# Fitting a minibinder to the helix and strand of an ABM domain

How does a binder cover a surface where oily side chains lie among charged ones? Burying nonpolar groups is generally favorable, but stripping water from a charge is costly unless a polar partner takes its place. The target here, an ABM domain-containing protein from Alphaproteobacteria, poses this problem to a helical minibinder of 92 residues.

Target sequence: MFVSRRTMIGGAAAAMLLAGRAWGMEAHTMEEIDESQVYGLIGQMKAAPGRRDELIGYLVEGSAAMPGNLGYRVWKDRADADAIWITEVWKDEASHKASLQLPQVQEAIRKARPIIAGFGARAEVSPVGGAAPE

Starting binder sequence: SLEKELKRLGRVFRKLAKEGNYDLARVAFSQFLETQRKYDAENPDEINEELDKLYIELMERFNKIQSEKQPNYTKEELEELKKKVKEELKKQ

The two are predicted to dock like this:
């Protein structure tokens, strides 16, 4: 997409820009986010008894480098030792659907499914605001 | 075979979900998960792309159902639902 910025390979103006600036500093044009399309998911999974940490490992491993993902976090349920919650944020719903075809996601699902005891509540959500933790 | 049973459960689940029979669809999906675990235990190193795709499809369809309703069943209601799923499986 933003391959390298449209590099003006000629011209004194291009040379001064390159000399005075870091590559990739124009971030606003790299992946513009239409907030009205942002797609969030909150869902629960249950692991087989004693296998929750193993399940978390597979899911975290499979979540790397997913195009269109804006956030992916796995949470331990504090009351149910077999339960986890997953919060996901995507630039749009299509990106989420496409992620299911990624090889690393499919492999994570295959590794995890023998120890998934069930799927619980789920919500599809839209963002309206909030502060990011630091 | 367990592979054939997984495919039959997939067809039953899709039919029930399309018809809006979410109570029956949830029971069929629970049986699908159990059957998948049996298959995986008997075939621990096997990669079966067709069954992998089926699992992902049914998981996503089930997740949509989980957004809709979460009814409580009595033991009698659950047993009746299981009986109906078995009847649907015989039709496949």
């Amino acid at each position: 997409m933003f391959v390298s910025r449209r590099t003006m390979i000629g011209g004194a103006a291009a040379a001064m820009l390159l000399a005075g600036r870091a590559w990739g500093m124009e971030a606003h044009t790299m992946e513009e986010i239409d907030e009205s399309q942002v797609y969030g998911l909150i869902g629960q999974m249950k692991a087989a008894p004693g296998r929750r940490d193993e399940l978390i490992g597979y899911l975290v491993e499979g979540s790397a480098a997913m195009p269109g993902n804006l956030g992916y976090r796995v949470w331990k349920d504090r009351a149910d030792a077999d339960a986890i919650w997953i919060t996901e944020v995507w630039k749009d719903e299509a990106s989420h659907k496409a992620s299911l075809q990624l090889p690393q996601v499919q492999e994570a699902i295959r590794k995890a499914r023998p120890i998934i005891a069930g799927f619980g509540a789920r919500a599809e959500v839209s963002p309206v605001g909030g502060a990011a933790p630091e | 075979s367990l592979e054939k049973e997984l495919k039959r459960l997939g067809r039953v689940f899709r039919k029930l979900a399309k018809e809006g029979n979410y109570d029956l669809a949830r029971v069929a999906f629970s049986q699908f998960l159990e059957t998948q675990r049996k298959y995986d235990a008997e075939n621990p190193d096997e990669i079966n792309e067709e069954l992998d795709k089926l699992y992902i499809e049914l998981m996503e369809r089930f997740n949509k159902i989980q957004s809709e309703k979460q009814p409580n069943y009595t033991k009698e209601e659950l047993e009746e639902l299981k009986k109906k799923v078995k009847e649907e499986l015989k039709k496949q």

All structures and binding effects here are computed, so experiments might show something different. Each mutant is made from the incumbent, the best design so far, and its mutations carry forward only if it takes the incumbent's place.

## The target strand around Gly120

Binder Gln66, on helix 3, only grazes target Phe119, Gly120 and Arg122. Is Gln66→Glu predicted to weaken the interaction?

Yes, the predicted interaction is far weaker, and the binder cannot be placed reliably. No contacts are available to explain this, though a carboxylate may be costly to bury against the strand.

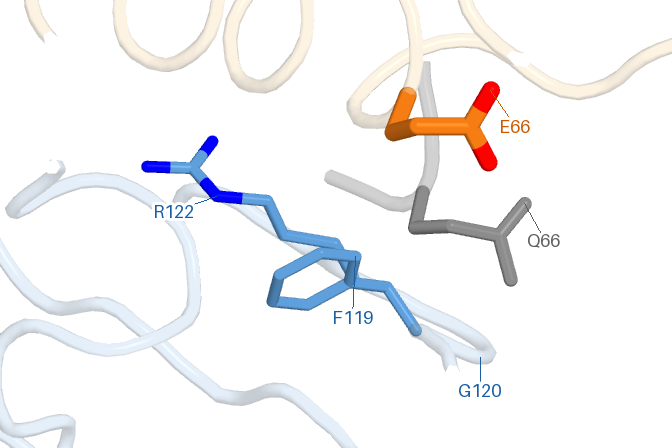
Gln66→Glu is shown with the old side chain in gray, the new one in orange, and target Phe119, Gly120 and Arg122 in blue. Here and below, any dashes link polar atoms that lie close in one sampled model; only those that persist from model to model count as bonds in the text.

## Around target Arg110 and Arg113

Binder Asp40, on helix 2, forms a salt bridge with target Arg113 and rests against Pro114. Does Asp40→Val make the modelled association less stable?

Yes, it is predicted to be less stable, and the bound arrangement becomes uncertain. Valine cannot pair with arginine's charge, so the missing salt bridge is a likely cause.

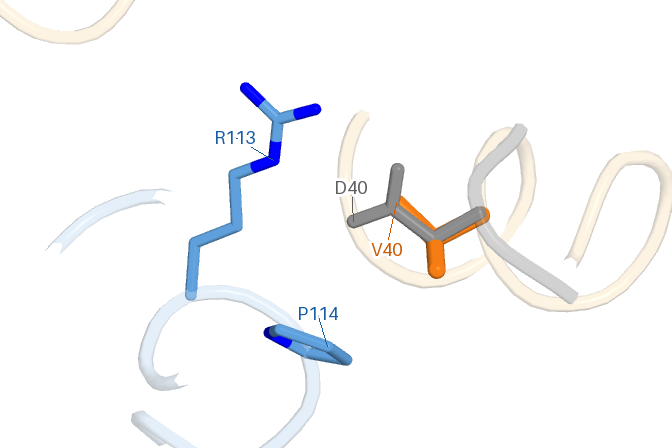
Asp40→Val is shown beside target Arg113 and Pro114.

Binder Asp52 also forms a salt bridge with target Arg113, reaching it from helix 3 as Asp40 does from helix 2. Should we expect Asp40→Thr + Asp52→Asn to bind worse than the incumbent?

Yes, predicted binding is far worse, with no dependable placement. Removing both acids probably leaves the arginine poorly compensated, though each mutation's share is unknown.

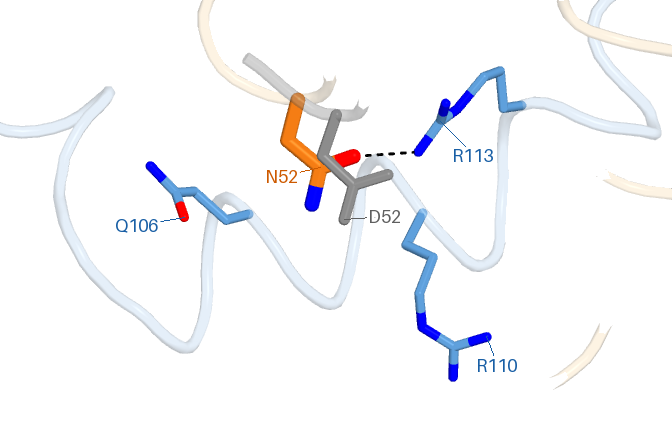
Asp52→Asn is shown with target Gln106, Arg110 and Arg113.

While binder Asp52 pairs with target Arg113, binder Met59 lies against target Phe119. Would Asp52→Gln + Met59→Leu be expected to hurt binding?

No, the prediction shows no real effect, and the incumbent stays. Gln52 hydrogen-bonds to target Arg113 and to both the side chain and backbone of Gln106, while Leu59 keeps the Phe119 contact. These hydrogen bonds may make up for the lost salt bridge.

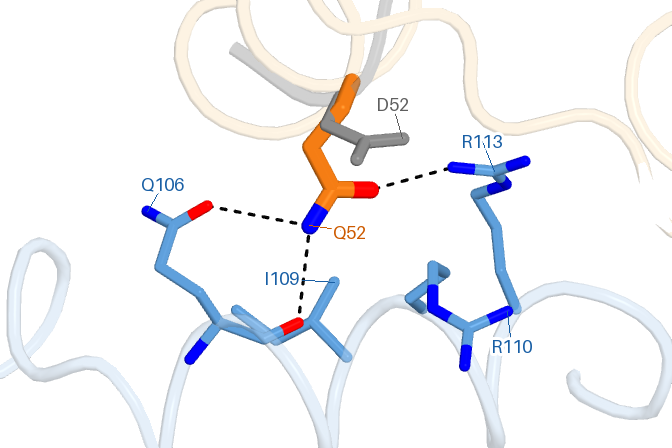
Asp52→Gln is shown among target Gln106, Ile109, Arg110 and Arg113.

Binder Ile47 sits in a loop and just brushes target Arg110. Is Ile47→Thr predicted to improve on the incumbent?

No, the two are computed to be roughly equal, so Ile47 stays. Thr47 makes no lasting contact with the target, and there is probably little to lose at so marginal a position.

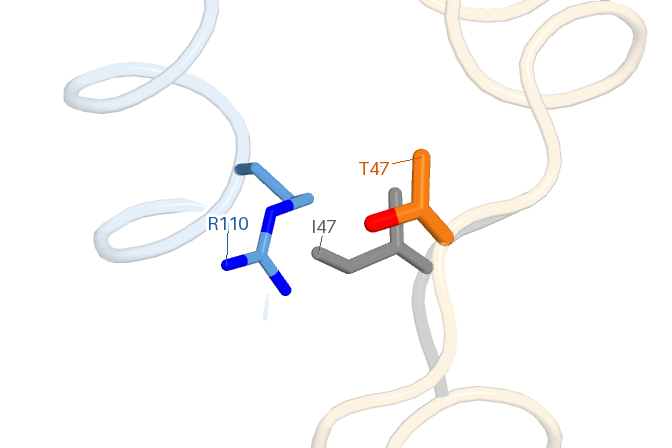
Ile47→Thr is shown near target Arg110.

## From target Arg113 across Phe119 to Glu124

Binder Asp40 meets target Arg113 and Pro114, and binder Met59 meets target Phe119. Does Asp40→Asn + Met59→Gln gain or lose predicted affinity?

It loses a great deal of predicted affinity, and no trustworthy complex emerges. Asparagine keeps aspartate's shape without its charge, while glutamine brings a polar amide to an aromatic ring. Either change, or both, could be responsible.

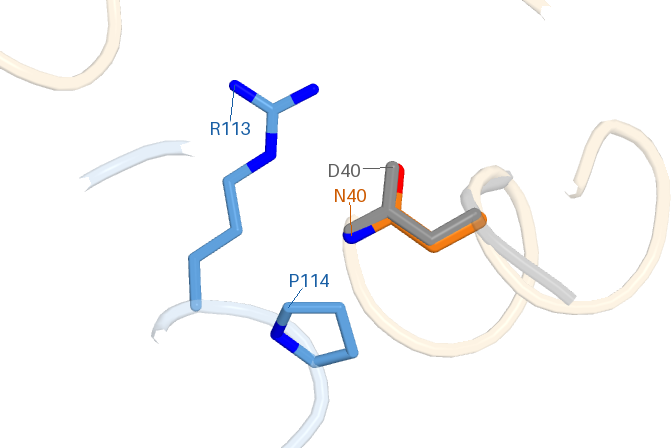
Asp40→Asn, overlaid on the incumbent's pose, is shown with target Arg113 and Pro114.

Binder Phe62 leans on target Phe119, and binder Lys64 forms salt bridges with target Glu93 and Glu124, close to the like charge of Arg122. Does Phe62→Val + Lys64→Arg weaken the computed interaction?

Yes, it is predicted to weaken sharply, leaving the binder's position unresolved. Valine may be too short to reach Phe119, or the bulkier arginine may fit poorly beside Arg122.

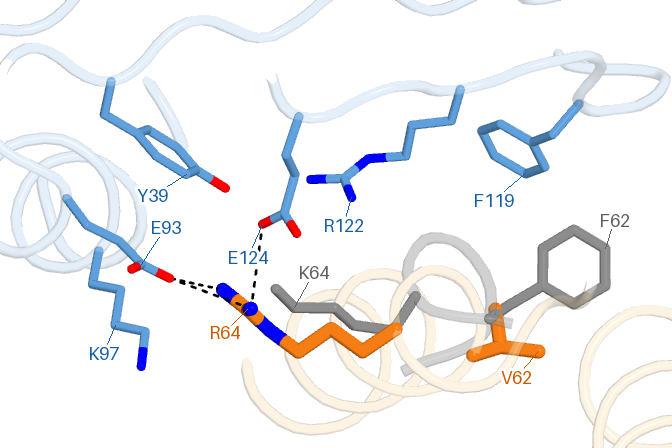
Phe62→Val + Lys64→Arg is shown with target residues including Glu93, Phe119, Arg122 and Glu124.

On helix 3, binder Tyr55 lies against target Ile109 and Arg113, and binder Asn63 touches target Arg122. Does Tyr55→Phe + Asn63→Gln destabilize the modelled complex?

No, the predicted association is more stable, and this mutant becomes the incumbent. Phe55 keeps the same neighbors, while Gln63 reaches Phe119 as well as Arg122. The gain could come from shedding a partly buried hydroxyl, from glutamine's longer reach, or from both.

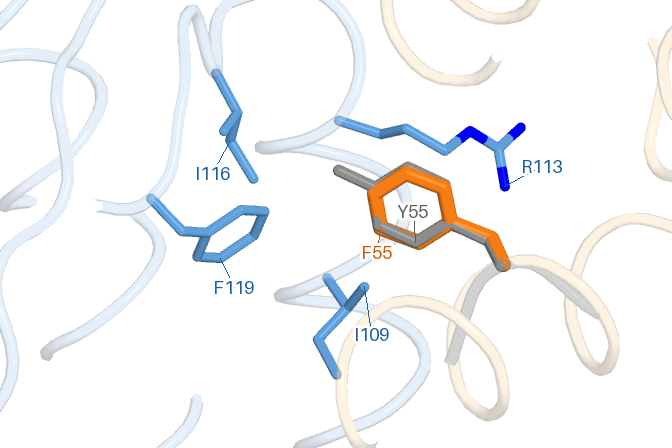
Tyr55→Phe is shown among target Ile109, Arg113, Ile116 and Phe119.

Binder Gln36, on helix 2, rests against target Arg113, and binder Gln63 spans target Phe119 and Arg122. Is Gln36→Met + Gln63→His expected to bind worse than the incumbent?

No, it is expected to bind better, and both mutations carry forward. Met36 stays against Arg113, while His63 keeps both contacts and adds a hydrogen bond to Arg122. Elsewhere, binder Phe55 reaches target Phe119 and binder Ile56 leaves target Gln106. Methionine may suit the arginine's hydrocarbon stem, though this pair alone cannot assign the credit.

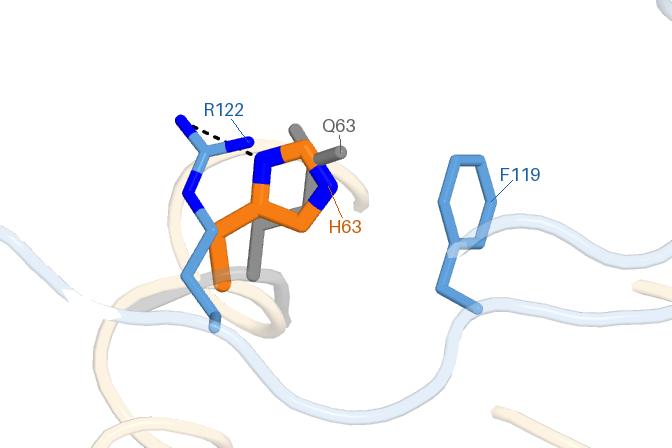
Gln63→His is shown beside target Phe119 and Arg122.

Farther along helix 3, binder Ser67 scarcely reaches target Arg122. Would Ser67→Val hurt the binder's predicted grip?

No, it is predicted to help, and Val67 joins the incumbent. Valine settles against target Arg122 and Glu124, and binder Gln66 gains a hydrogen bond between its own backbone and that of Arg122. The added nonpolar bulk probably fills a gap and seats this part of the helix against the strand.

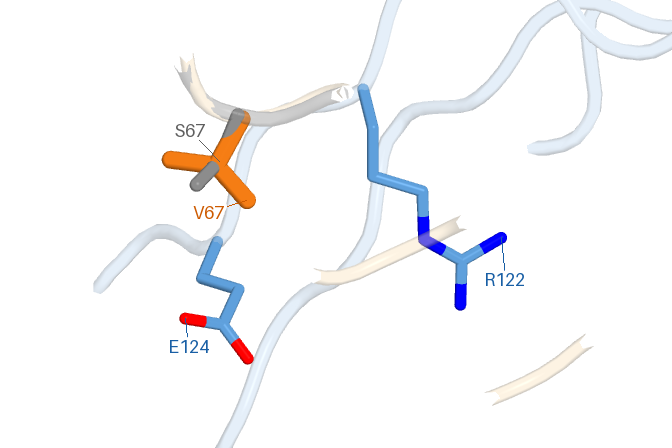
Ser67→Val is shown with target Arg122 and Glu124.

## The target helix from Ile109 to Arg113

In the incumbent, binder Ile47 now rests on target Arg110, and binder Phe55 lies against target Ile109 and Arg113. Is Ile47→Asp + Phe55→Tyr a predicted improvement?

No, it is a predicted step backward. Asp47 forms a salt bridge with Arg110 and Tyr55 keeps the ring's contacts, but target Arg122 loses its backbone bond to binder Gln66 and its contact with Val67. The restored hydroxyl or the new charge pair may shift helix 3.

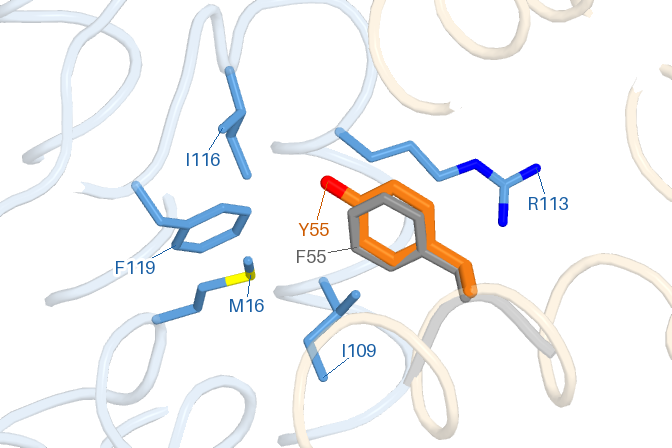
Phe55→Tyr is shown with target residues including Ile109, Arg113, Ile116 and Phe119.

Binder Leu51 skims target Arg113, a turn away from where binder Phe55 meets that arginine and Ile109. Does Leu51→Val + Phe55→Met gain or lose computed affinity?

Computed affinity falls steeply. Val51 remains peripheral, and Met55 touches Arg113 and Phe119 but gives up Ile109. Binder Asp40 and Ile56 add packing against target Arg113 and Gln106, respectively, yet the Gln66 backbone bond disappears. A flexible chain may support the interface less well than a ring, although shortening residue 51 could also matter.

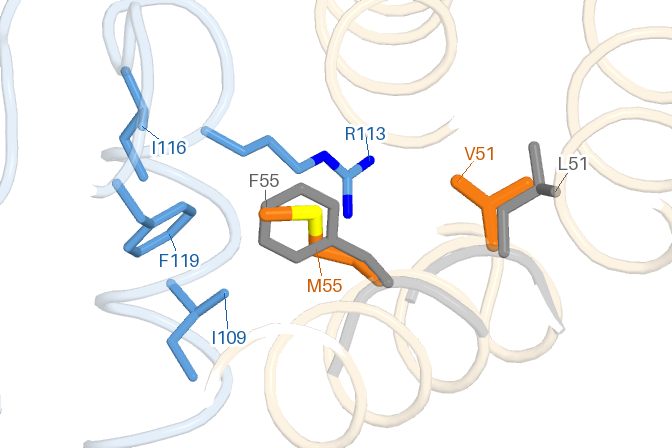
Leu51→Val + Phe55→Met is shown with target Ile109, Arg113, Ile116 and Phe119.

Binder Asp40 pairs with target Arg113 beside Pro114, and binder Asp52 now pairs with both Arg110 and Arg113. Does Asp40→Tyr + Asp52→Trp weaken the modelled interaction?

Yes, it is predicted to be much weaker, with no credible bound arrangement. The large rings remove both negative charges and probably crowd the target helix too.

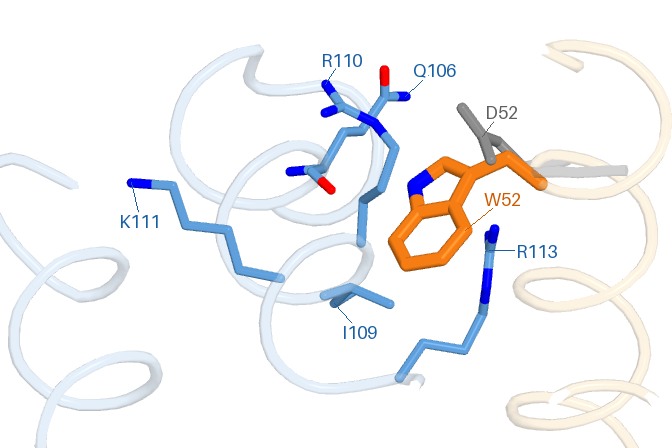
Asp52→Trp, overlaid on the incumbent's pose, is shown with target residues including Gln106, Ile109, Arg110 and Arg113.

## Binder helix 2 and the far end of helix 3

Binder Phe29, on helix 2, sits against target Phe119. Does Phe29→Asn make the predicted association less stable?

Yes, predicted stability drops greatly. Asn29 hardly reaches the ring, and binder Val67 loses contact with target Arg122. A short polar side chain apparently cannot replace the aromatic packing.

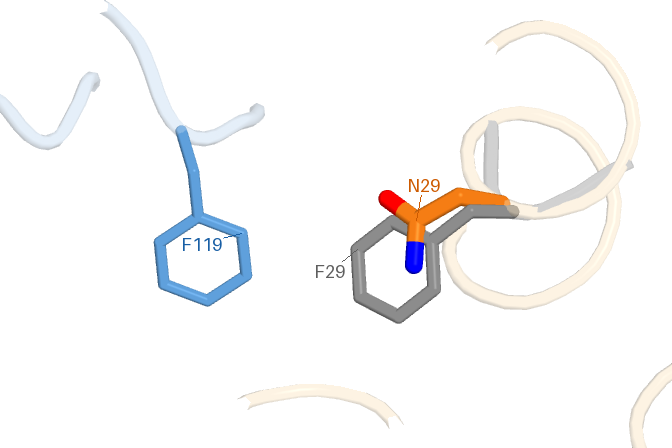
Phe29→Asn is shown beside target Phe119.

Binder Met36 lies along target Arg113, and binder Val67 touches target Arg122 and Glu124. Should we expect Met36→Asp + Val67→Ile to bind worse than the incumbent?

Yes, predicted binding is far worse. Ile67 keeps valine's partners and Asp36 forms a salt bridge with Arg113, but binder Asp40 loses its own. Binder Leu33 and Ile56 also part from target Phe119 and Leu100, respectively. The neighboring acids may compete for the arginine, or the larger isoleucine may displace the helix.

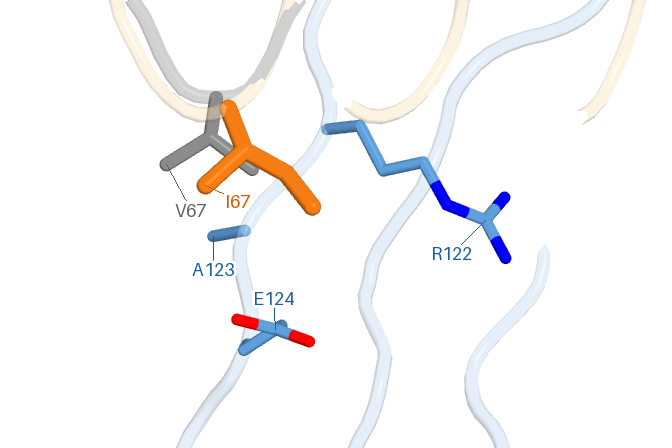
Val67→Ile is shown with target Arg122, Ala123 and Glu124.

Binder His63 touches target Phe119 and Arg122 and hydrogen-bonds to the latter. Would His63→Gln be expected to hurt binding?

No, little effect is predicted, and His63 stays. Glutamine makes the same contacts, including the hydrogen bond. Binder Ile56 regains target Gln106, and binder Gln66 hydrogen-bonds to the backbone of target Phe119. This hints that Met36 drives the earlier paired gain, although Val67 has since changed the setting.

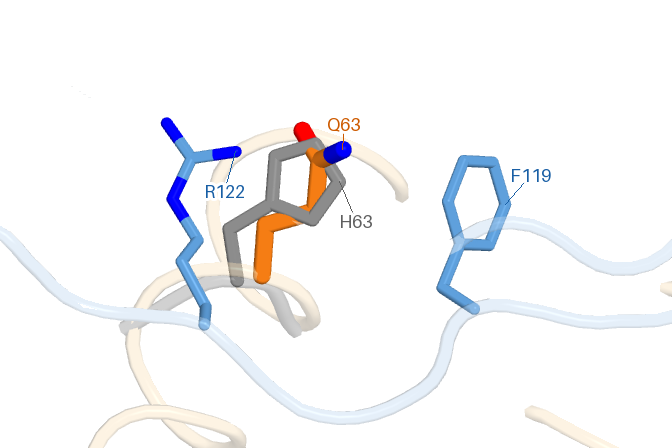
His63→Gln is shown beside target Phe119 and Arg122.

With binder Met36 against target Arg113, and binder Val67 against target Arg122 and Glu124, does Met36→Glu + Val67→His gain or lose predicted affinity?

It loses predicted affinity by a wide margin. Glu36 forms a salt bridge with Arg113, but His67 finds no steady partner. Binder Arg37 trades target Pro114 and its hydrogen bond to the Ile116 backbone for contact with Ala117. Binder Phe55 gains target Ile116, while binder Ile56 loses target Leu100. Burying another acid, losing valine's fit, or both may outweigh the new bridge.

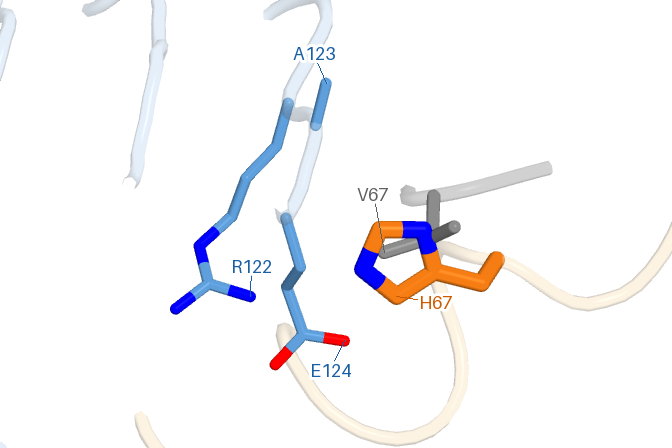
Val67→His is shown with target Arg122, Ala123 and Glu124.

## The whole interface

Which design comes out best? It carries Gln36→Met + Tyr55→Phe + Asn63→His + Ser67→Val. It is predicted to bind far better than the starting design, and its interface is modelled with confidence.

Final binder sequence: SLEKELKRLGRVFRKLAKEGNYDLARVAFSQFLETMRKYDAENPDEINEELDKLFIELMERFHKIQVEKQPNYTKEELEELKKKVKEELKKQ

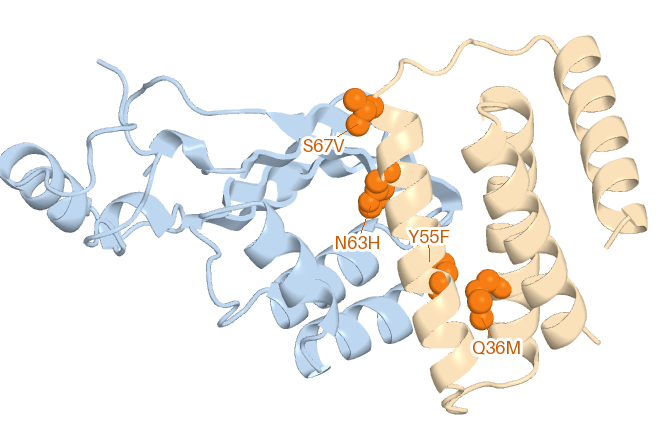
The final complex is shown with the target in pale blue, the binder in pale orange, and side chains that differ from the start as orange spheres.

What does this target want from a binder? Around target Phe119, the predictions favor a nonpolar cluster of binder Phe29, Leu33, Met59 and Phe62, with the clearest evidence for Phe29. Around target Arg113, they favor charge pairing from binder Asp40 and Asp52 together with nonpolar packing from Met36 and Phe55. Glutamine at 52 is tolerated alongside leucine at 59.

Along the target strand, the predictions favor histidine or glutamine at binder position 63, neutral glutamine at 66 and compact valine at 67. The modelled interface also retains binder Lys64 paired with target Glu93 and Glu124, and binder Arg37 hydrogen-bonded to the backbone of target Ile116.

The predictions argue against replacing binder Asp40, putting a small polar residue at 29, or placing an acid at 66. With less certainty, because the mutations come in pairs, they also disfavor acids at 36 and the loss of the rings at 55 and 62. An extra salt bridge is no guarantee of progress: mutants that add one from position 36 or 47 lose contacts elsewhere and are predicted to bind less well.